Nanobody replacements against a nucleoside diphosphate kinase regulator

Target, the nucleoside diphosphate kinase regulator from Verrucomicrobiota: MNAADHMELSCVIAALGRLTERGRTELAALRTELERAEIVAPDEVPSDVITMNSRAELVDLDSNERMEFTLVFPREADIEEGRISVLAPLGTAMLGYHVGDEFEWVVPYGRRRLRVAAVRFQPEAALRAAA

Starting nanobody, numbered sequentially rather than by an antibody scheme: EVQLVESGGGLVEAGGSLRLSCVASGLTIRSYDLAWFRQVPGQEREFVSHILRYFGPTYYADSVKGRFTISRDNAKNAMYLQMNELKPDDTAVYYCAASRSDGPSYTSPEDVDFWGQGTQVTVSS

Predicted starting complex, target first:
Amino acid sequence: MNAADHMELSCVIAALGRLTERGRTELAALRTELERAEIVAPDEVPSDVITMNSRAELVDLDSNERMEFTLVFPREADIEEGRISVLAPLGTAMLGYHVGDEFEWVVPYGRRRLRVAAVRFQPEAALRAAA
Amino acid sequence: EVQLVESGGGLVEAGGSLRLSCVASGLTIRSYDLAWFRQVPGQEREFVSHILRYFGPTYYADSVKGRFTISRDNAKNAMYLQMNELKPDDTAVYYCAASRSDGPSYTSPEDVDFWGQGTQVTVSS
């Protein structure tokens, strides 16, 4: 994760946590992920990792259905454009995984297993290519 | 301007089948988690089934599992509930529901953003 995105996510978490106790609870998983994240220069981020503003394809391992999402900050969310907020449970769950990784998405009454099939666009990789 | 319109209810003998439809206008169901609830007079609305917007995971209340099937058709902007092996205890008004919320529960009426008007299902013994 690059330093600018880490800082912006940290600010979002801090602001929402101050507003409500429910907001503080719902952000716990994202806060934990940020505390574990390695902050690296943008040119040192592996090209196959889901970062902020990355476009990734996920596979539901139970149904084999595939969907593509762009992971965005909350103000940029747009379900019809496939832009999922990092604060949404699926957005929080997918952040930081590599192509080929499997992870769980907590849904009502259970958990779904998903796999990262591809990272179609990663801002950090695009910047390296332009250089 | 948002409307969810249920249809397909009616009177059926125990063991029979019905298919409920919910057609939406003023919203695109692709962007919503969808659910069916039911209500017996004098009781709170009871969760029946849902289908999520991402990947389409489905879940059913224990009382209907194996007998009911929820589905969605984004092209027709509609959701369906196939009800098989109906029992007198399934008698209720059935409501379709839509939620945009990413909240932790879709089984509570408080999480629903839009409700339909309801369709009566009556199962005779």
């Amino acid at each position: 994760m690059n330093a600018a995105d880490h800082m912006e996510l940290s600010c979002v978490i801090a602001a929402l946590g101050r507003l409500t106790e429910r907001g503080r609870t719902e952000l716990a998983a994202l806060r934990t992920e940020l505390e574990r994240a390695e902050i690296v220069a943008p040119d040192e981020v592996p090209s196959d990792v889901i970062t902020m503003n990355s476009r990734a394809e996920l596979v539901d391992l139970d149904s084999n259905e595939r969907m593509e999402f762009t992971l965005v900050f909350p103000r940029e969310a747009d379900i019809e454009e496939g832009r999922i907020s990092v604060l949404a449970p699926l957005g929080t769950a997918m952040l930081g995984y590599h192509v080929g990784d499997e992870f769980e998405w907590v849904v009502p009454y259970g958990r779904r297993r998903l796999r990262v099939a591809a990272v179609r666009f990663q801002p950090e990789a695009a910047l390296r290519a332009a250089a | 301007e948002v409307q969810l319109v249920e249809s397909g209810g009616g009177l059926v003998e125990a063991g029979g089948s019905l298919r409920l439809s919910c057609v939406a206008s003023g919203l695109t169901i692709r962007s919503y988690d969808l659910a069916w609830f039911r209500q017996v007079p004098g009781q709170e609305r009871e969760f029946v089934s849902h289908i999520l917007r991402y990947f389409g995971p489905t879940y059913y209340a224990d009382s209907v599992k194996g007998r009911f099937t929820i589905s969605r058709d984004n092209a027709k902007n509609a959701m369906y509930l196939q009800m098989n092996e109906l029992k007198p205890d399934d008698t209720a008004v059935y409501y379709c529901a839509a939620s945009r919320s990413d909240g932790p529960s879709y089984t509570s009426p408080e999480d629903v953003d839009f409700w339909g008007q309801g369709t009566q299902v009556t199962v005779s013994s």

All structures and binding outcomes here came from computation, not from measurement.

1. The first step applied P57L, S99F and T107D to the starting nanobody, the initial parent. P57 in CDR2 lay against target W105 and R112. In CDR3, S99 had no lasting contact and T107 hydrogen-bonded to target Y109. The combination was expected to reduce affinity. L57 and D107 kept those interactions and F99 found no partner, so the contacts did not explain the loss.

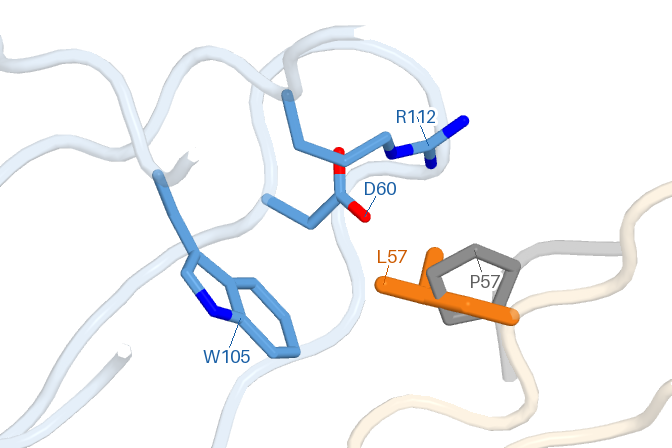
P57L near target D60, W105 and R112, with the old side chain gray, the new one orange and target residues blue. Dashes in these pictures mark polar contacts in a single prediction; the text goes by what most predictions agree on, which may be fewer bonds.

2. Next came R100D, S105T and T107N in CDR3, where R100 grazed target I79, S105 grazed target P108 and T107 bonded to target Y109. Affinity was expected to stay about the same. D100 lost contact, T105 behaved like serine, and N107 rested on Y109 without the hydrogen bond, suggesting that this bond was dispensable. The parent stayed.

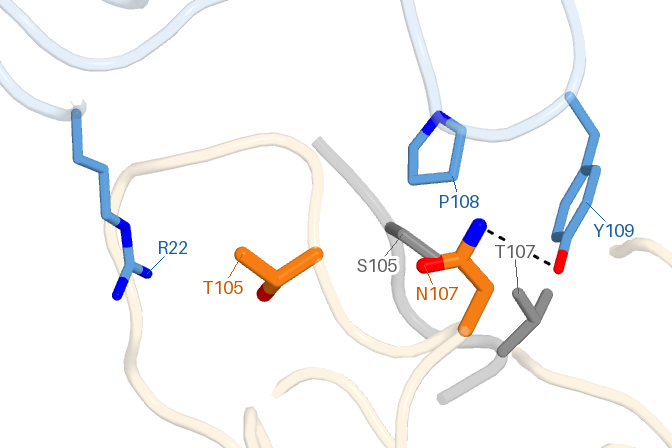
T107N and S105T with target R22, P108 and Y109.

3. This step combined S31A, G56N and Y106H. S31 in CDR1 sat against target I79, G56 in CDR2 had no regular partner, and Y106 in CDR3 leaned on target P108. The variant was expected to be a stronger binder and became the parent. A31 still met I79, N56 brushed target E65, and H106 touched P108 only lightly. A nonpolar alanine may suit isoleucine better than serine does, but no replacement could be credited alone.

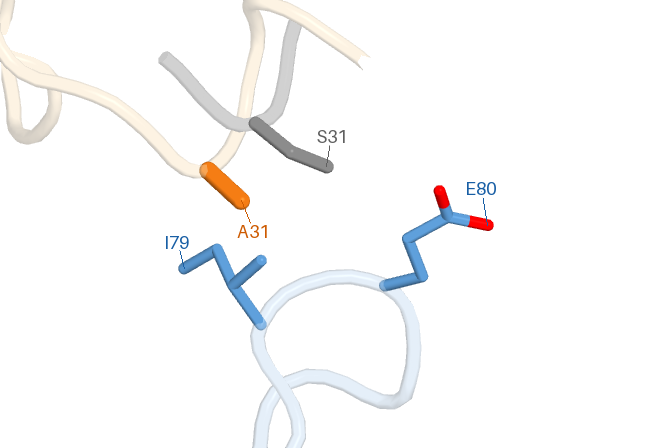
S31A beside target I79 and E80.

4. A31S, L52Q and S99R followed. A31 touched target I79, L52 in CDR2 rested on target W105 and V107, and S99 was free of the target. A much weaker binder was expected. Q52 left both partners for target P108, S31 only skimmed target I79 and E80, and R99 reached nothing. Binder H106 gained target Y109, while binder T28 lost a hydrogen bond to E80. A polar amide probably served the hydrophobic W105/V107 surface poorly.

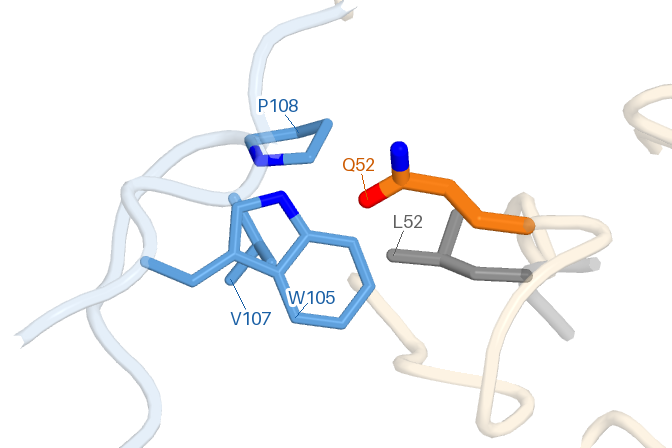
L52Q with target W105, V107 and P108.

5. P104K altered a CDR3 proline that lightly touched target E26 and P108. Expected affinity was essentially unchanged, and the parent was kept. K104 landed near the similarly charged target R22. Binder S105 picked up target Y109 as binder L52 lost target W105, so gains and losses may have cancelled.

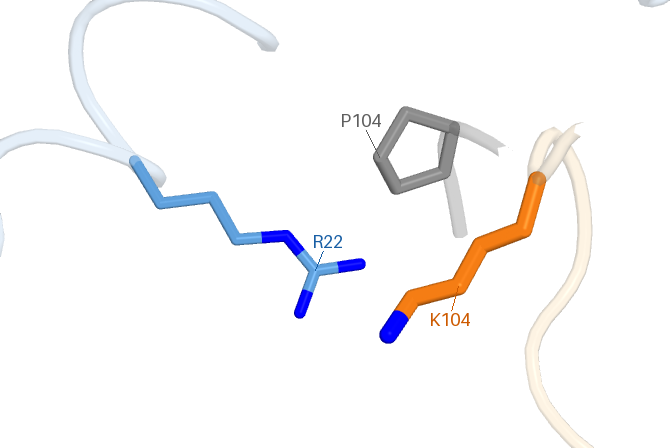
P104K near target R22, with the old binder laid onto the new pose.

6. The replacements here were F55D, P57R, D102S and P104R. F55 in CDR2 nestled among target L58, D60, E65, R66, M67, F69, W105 and L114. P57 met target W105 and R112, D102 met target A88, and P104 grazed target E26 and P108. The set was expected to reduce affinity sharply, and the complex could not be modelled reliably. F55D was the leading suspect, since it put a carboxylate into a largely hydrophobic pocket bordered by acids.

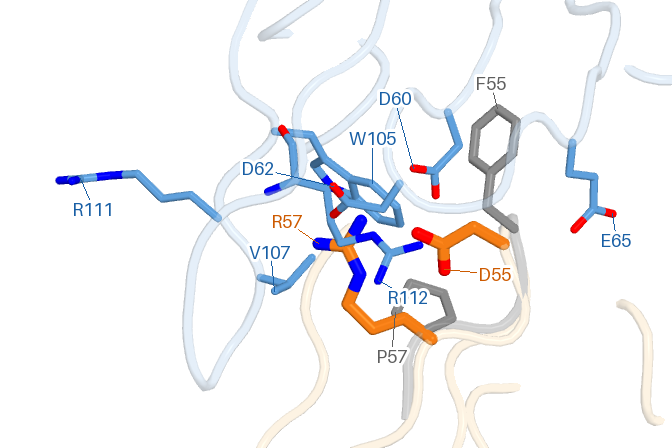
F55D and P57R laid onto the earlier design's pose, near target D60, E65, W105 and R112.

7. D102F alone replaced the CDR3 aspartate resting on target A88. It was expected to enhance affinity and was carried forward. F102 itself only brushed target P108, but the interface shifted. Binder R30 formed a salt bridge with target E80, binder S105 made a backbone hydrogen bond with target Y109, and binder H106 settled against Y109. The contacts of binder T28 with E80 and binder L52 with target W105 disappeared. The benefit may therefore have been indirect.

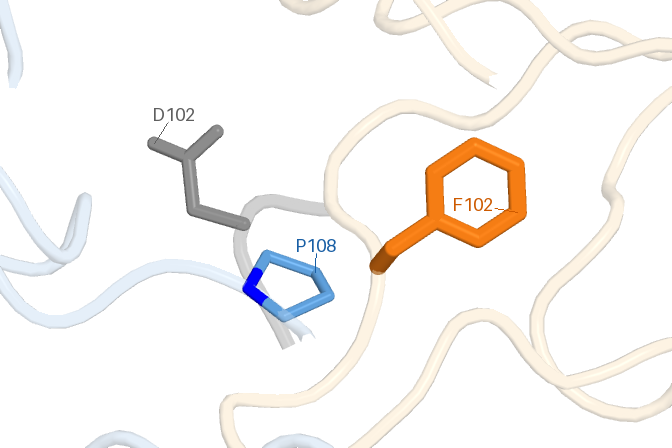
D102F near target P108, with the old binder laid onto the new pose.

8. Y54F, S101D, P104M and T107I were tried together. Y54 in CDR2 sat among target F69, I79, I84, L90 and W105. S101 skimmed target R22 and P89, P104 now touched target T25, and T107 lay on target Y109 with a backbone hydrogen bond. A stronger binder was expected, and it became the parent. F54 added target M67, M104 reached target E26, P89 and V106, and I107 added target P108 while keeping the bond. D101 remained peripheral. Binder L52 regained W105, although the R30 and S105 bonds from step 7 vanished, as did a salt bridge from binder D113 to R22. Better nonpolar packing plausibly outweighed those losses, though the individual shares were unknown.

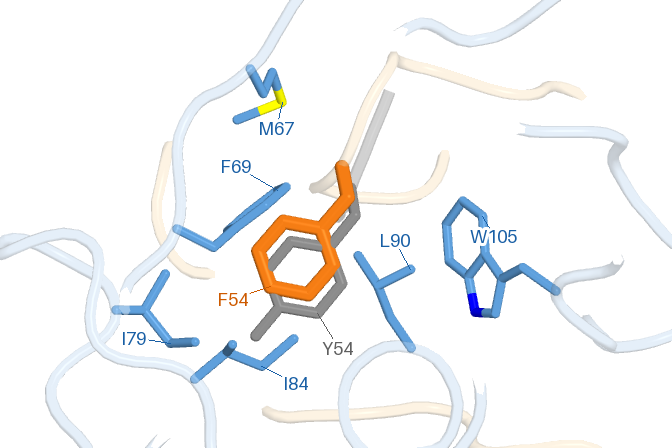
Y54F among target M67, F69, I79, I84, L90 and W105.

9. This step made F54W, N56Q and I107E. F54 occupied its hydrophobic pocket, N56 grazed target E65, and I107 covered target P108 and Y109. Affinity was expected to fall steeply. W54 lost target I79, Q56 lost contact, and E107 gave up P108 and the backbone bond. Binder M104 also left target V106, and binder H106 left Y109. An oversized ring at 54 or a charge at 107 could have been responsible.

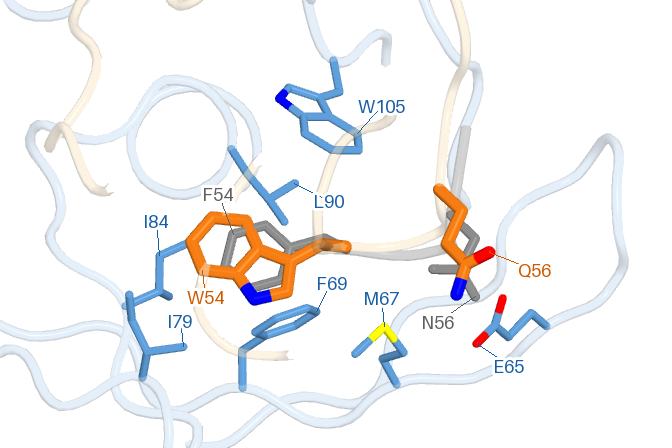
F54W and N56Q with target E65, M67, F69, I79, I84, L90 and W105.

10. Y59D, S105N and D111E came next. Y59 in CDR2 lay against target Y109, S105 brushed target P108, and D111 in CDR3 formed a salt bridge with target R22. The result was expected to be a far weaker binder. E111 kept the bridge and N105 gained a backbone hydrogen bond with Y109, but D59 only grazed P108 and Y109. Lost aromatic packing at 59 was the likeliest cause.

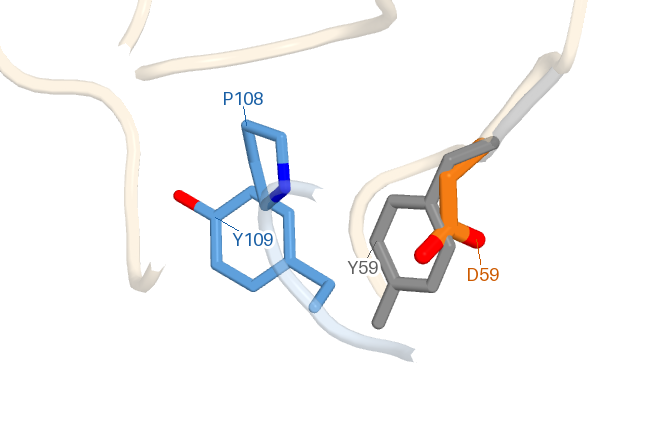
Y59D beside target P108 and Y109.

11. F55W and P57F were combined with M104N and D111F. F55 filled its pocket, P57 met target W105 and R112, M104 touched target E26, P89 and V106, and D111 paired with target R22. These replacements were expected to reduce affinity. W55 stayed in the pocket and hydrogen-bonded to the backbone of target E65, while F57 added target D60. However, N104 made only glancing contacts, F111 touched R22 without a salt bridge, and binder L52 lost W105. The larger rings apparently did not make up for this.

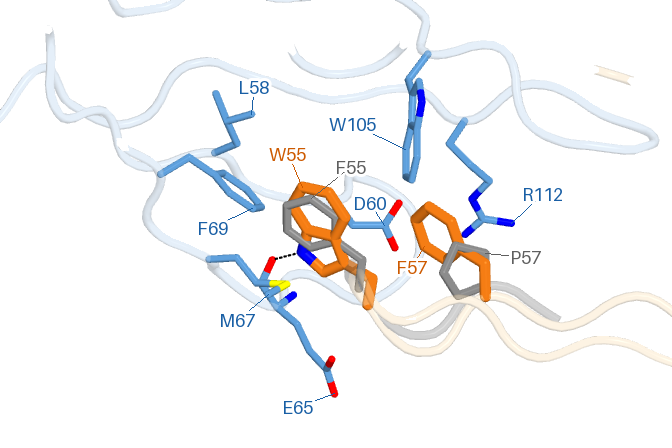
F55W and P57F with target L58, D60, E65, M67, F69, W105 and R112.

12. This step tested F54W, F102V and G103D. F54 sat in its pocket, F102 now had a backbone hydrogen bond to target R22, and G103 in CDR3 lay loosely against target R22, E26, P89 and V106 to P108. A large drop in affinity was expected. W54 kept its neighbors and added target A88, but V102 lost contact and D103 sat near the acidic E26. Charge repulsion in a tight spot may have contributed, as may the tryptophan shared with step 9.

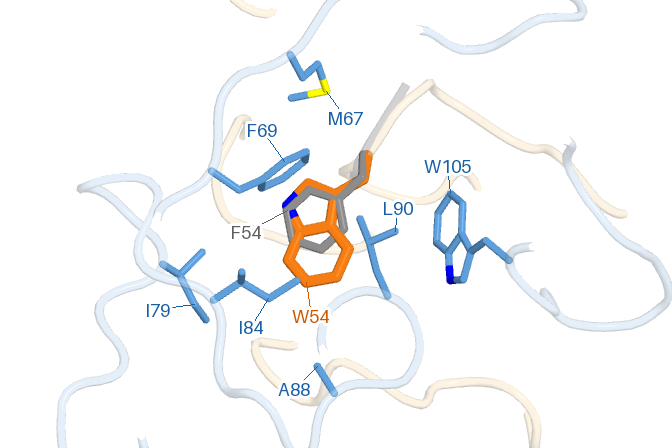
F54W with target M67, F69, I79, I84, A88, L90 and W105.

13. P57G removed the proline ring lying against target W105 and R112. On its own, it was expected to reduce affinity greatly. G57 only skimmed R112. Binder H50 traded target Y109 for a hydrogen bond to the backbone of target P108, and binder Y59 gained target V107 and G110. Proline probably supplied loop shape as well as packing, which would also fit the predicted losses in variants with larger residues here.

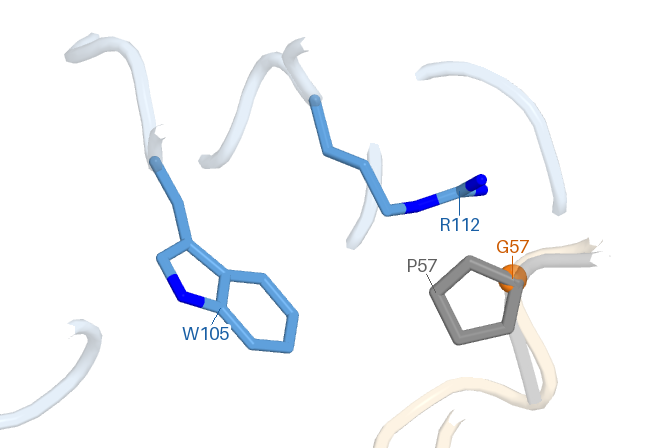
P57G beside target W105 and R112.

14. I29F enlarged a CDR1 residue with no persistent target contact. The variant was expected to bind about as well as the parent, which was retained. F29 stayed clear of the target too, the likely reason it mattered so little.

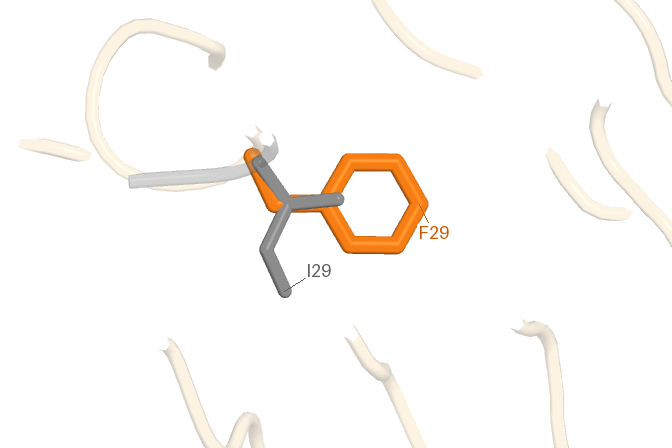
I29F, with no target residue close enough to be drawn.

15. F102Y added a hydroxyl to the residue whose backbone bonded to target R22. A weaker binder was expected. Y102 lay against target I79, A88 and P89 instead, while binder M104 lost P89 and target V106, and binder H106 lost target Y109. The ring's new placement seemed to cost the rest of CDR3 more than it gained.

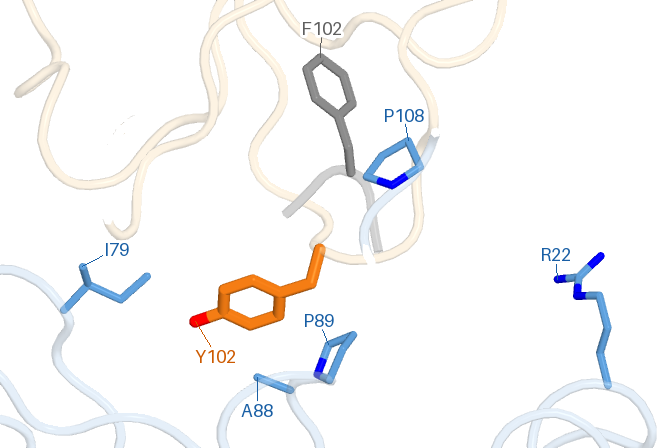
F102Y with target R22, I79, A88, P89 and P108.

16. A31R, L52D, Y59A and S105L were made together. A31 touched target I79, L52 covered target W105 and V107, Y59 met target Y109, and S105 grazed target P108. They were expected to reduce affinity severely, and no dependable binding mode emerged. As in steps 4 and 10, losing nonpolar surface at 52 or 59 was a plausible cause.

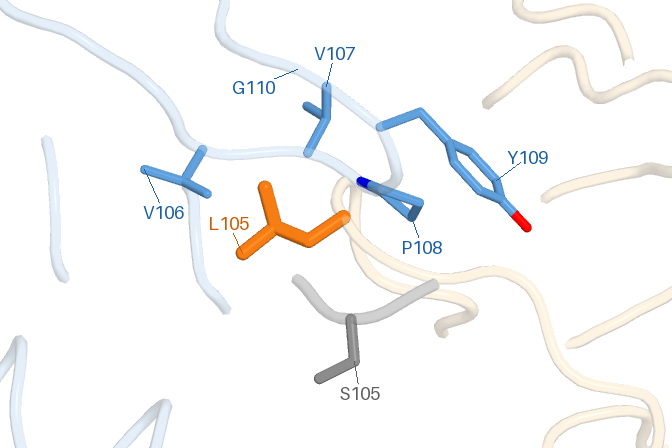
S105L laid onto the earlier design's pose, near target V106, V107, P108, Y109 and G110.

17. This step introduced F55V, Y59M, G103S and H106F. F55 filled its pocket, G103 lay near target E26 and P89, and both Y59 and H106 touched target Y109. The variant was expected to be a much weaker binder, with its placement uncertain. Valine was probably too small for the pocket, though the other replacements may have contributed.

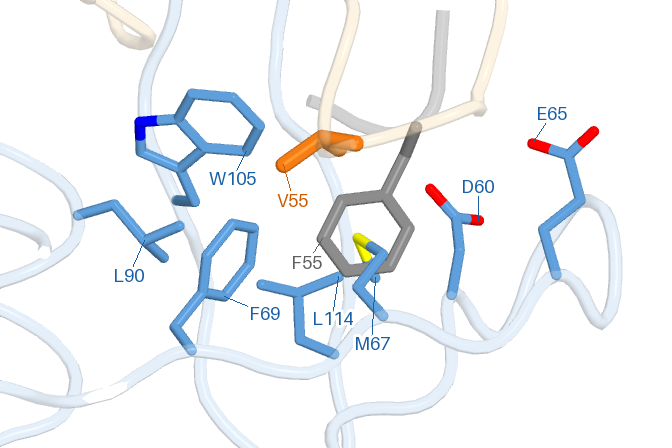
F55V with target D60, E65, M67, F69, L90, W105 and L114.

18. F55Y, Y59W, D101R and H106Y changed the pocket phenylalanine, the Y59 and H106 rings on target Y109, and an aspartate skimming target R22, A88 and P89. Again affinity was expected to be far lower, and the modelled complex was unreliable. A buried hydroxyl at 55, crowding at 59 or repulsion between binder R101 and R22 were all possible explanations.

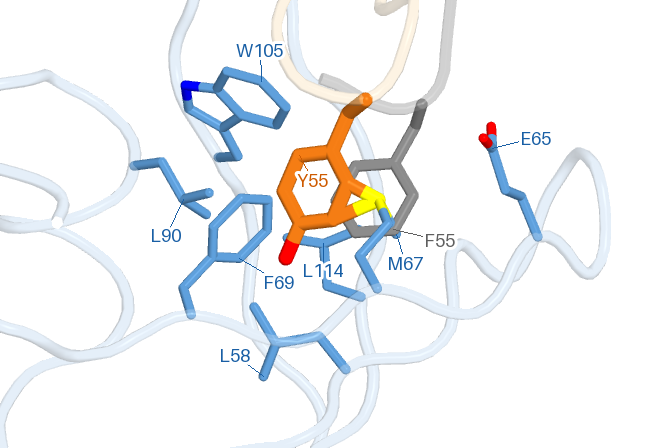
F55Y with target L58, E65, M67, F69, L90, W105 and L114.

The best design was the one from step 8, carrying S31A, Y54F, G56N, S101D, D102F, P104M, Y106H and T107I. It was expected to be a much stronger binder than the start, and its interface was modelled with confidence.

Final sequence: EVQLVESGGGLVEAGGSLRLSCVASGLTIRAYDLAWFRQVPGQEREFVSHILRFFNPTYYADSVKGRFTISRDNAKNAMYLQMNELKPDDTAVYYCAASRDFGMSHISPEDVDFWGQGTQVTVSS

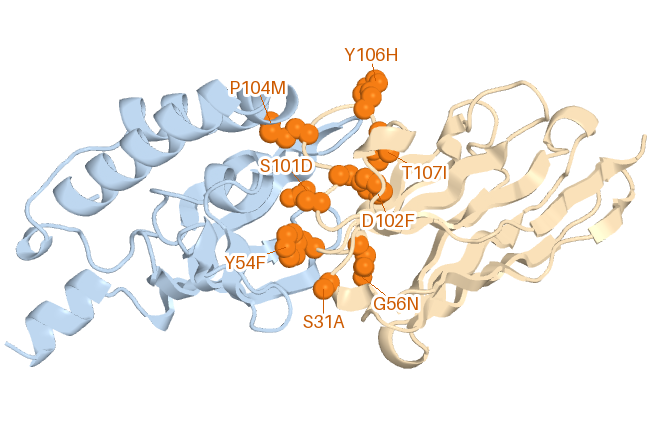
The final complex, with the target pale blue, the binder pale orange and side chains that differ from the start as orange spheres.

The predictions favored a hydrophobic CDR2 around target W105. Binder F54 sat against target M67, F69, I79, I84 and L90, with binder F55 in the adjoining pocket lined by target L58 and L114. Leucine at 52 and proline at 57 completed this patch, and binder A31 touched I79. A second cluster of binder F47, H50, Y59, H106 and I107 gathered around target Y109. In CDR3, the predictions also favored phenylalanine at 102, glycine at 103, methionine at 104 and an acid at 111 facing target R22.

They argued against glycine at 57 and tyrosine at 102, both tested alone. With less certainty, because the replacements came in groups, they disfavored polar residues at 52, tryptophan at 54, any tested substitute for F55 or Y59, and acids at 103 or 107.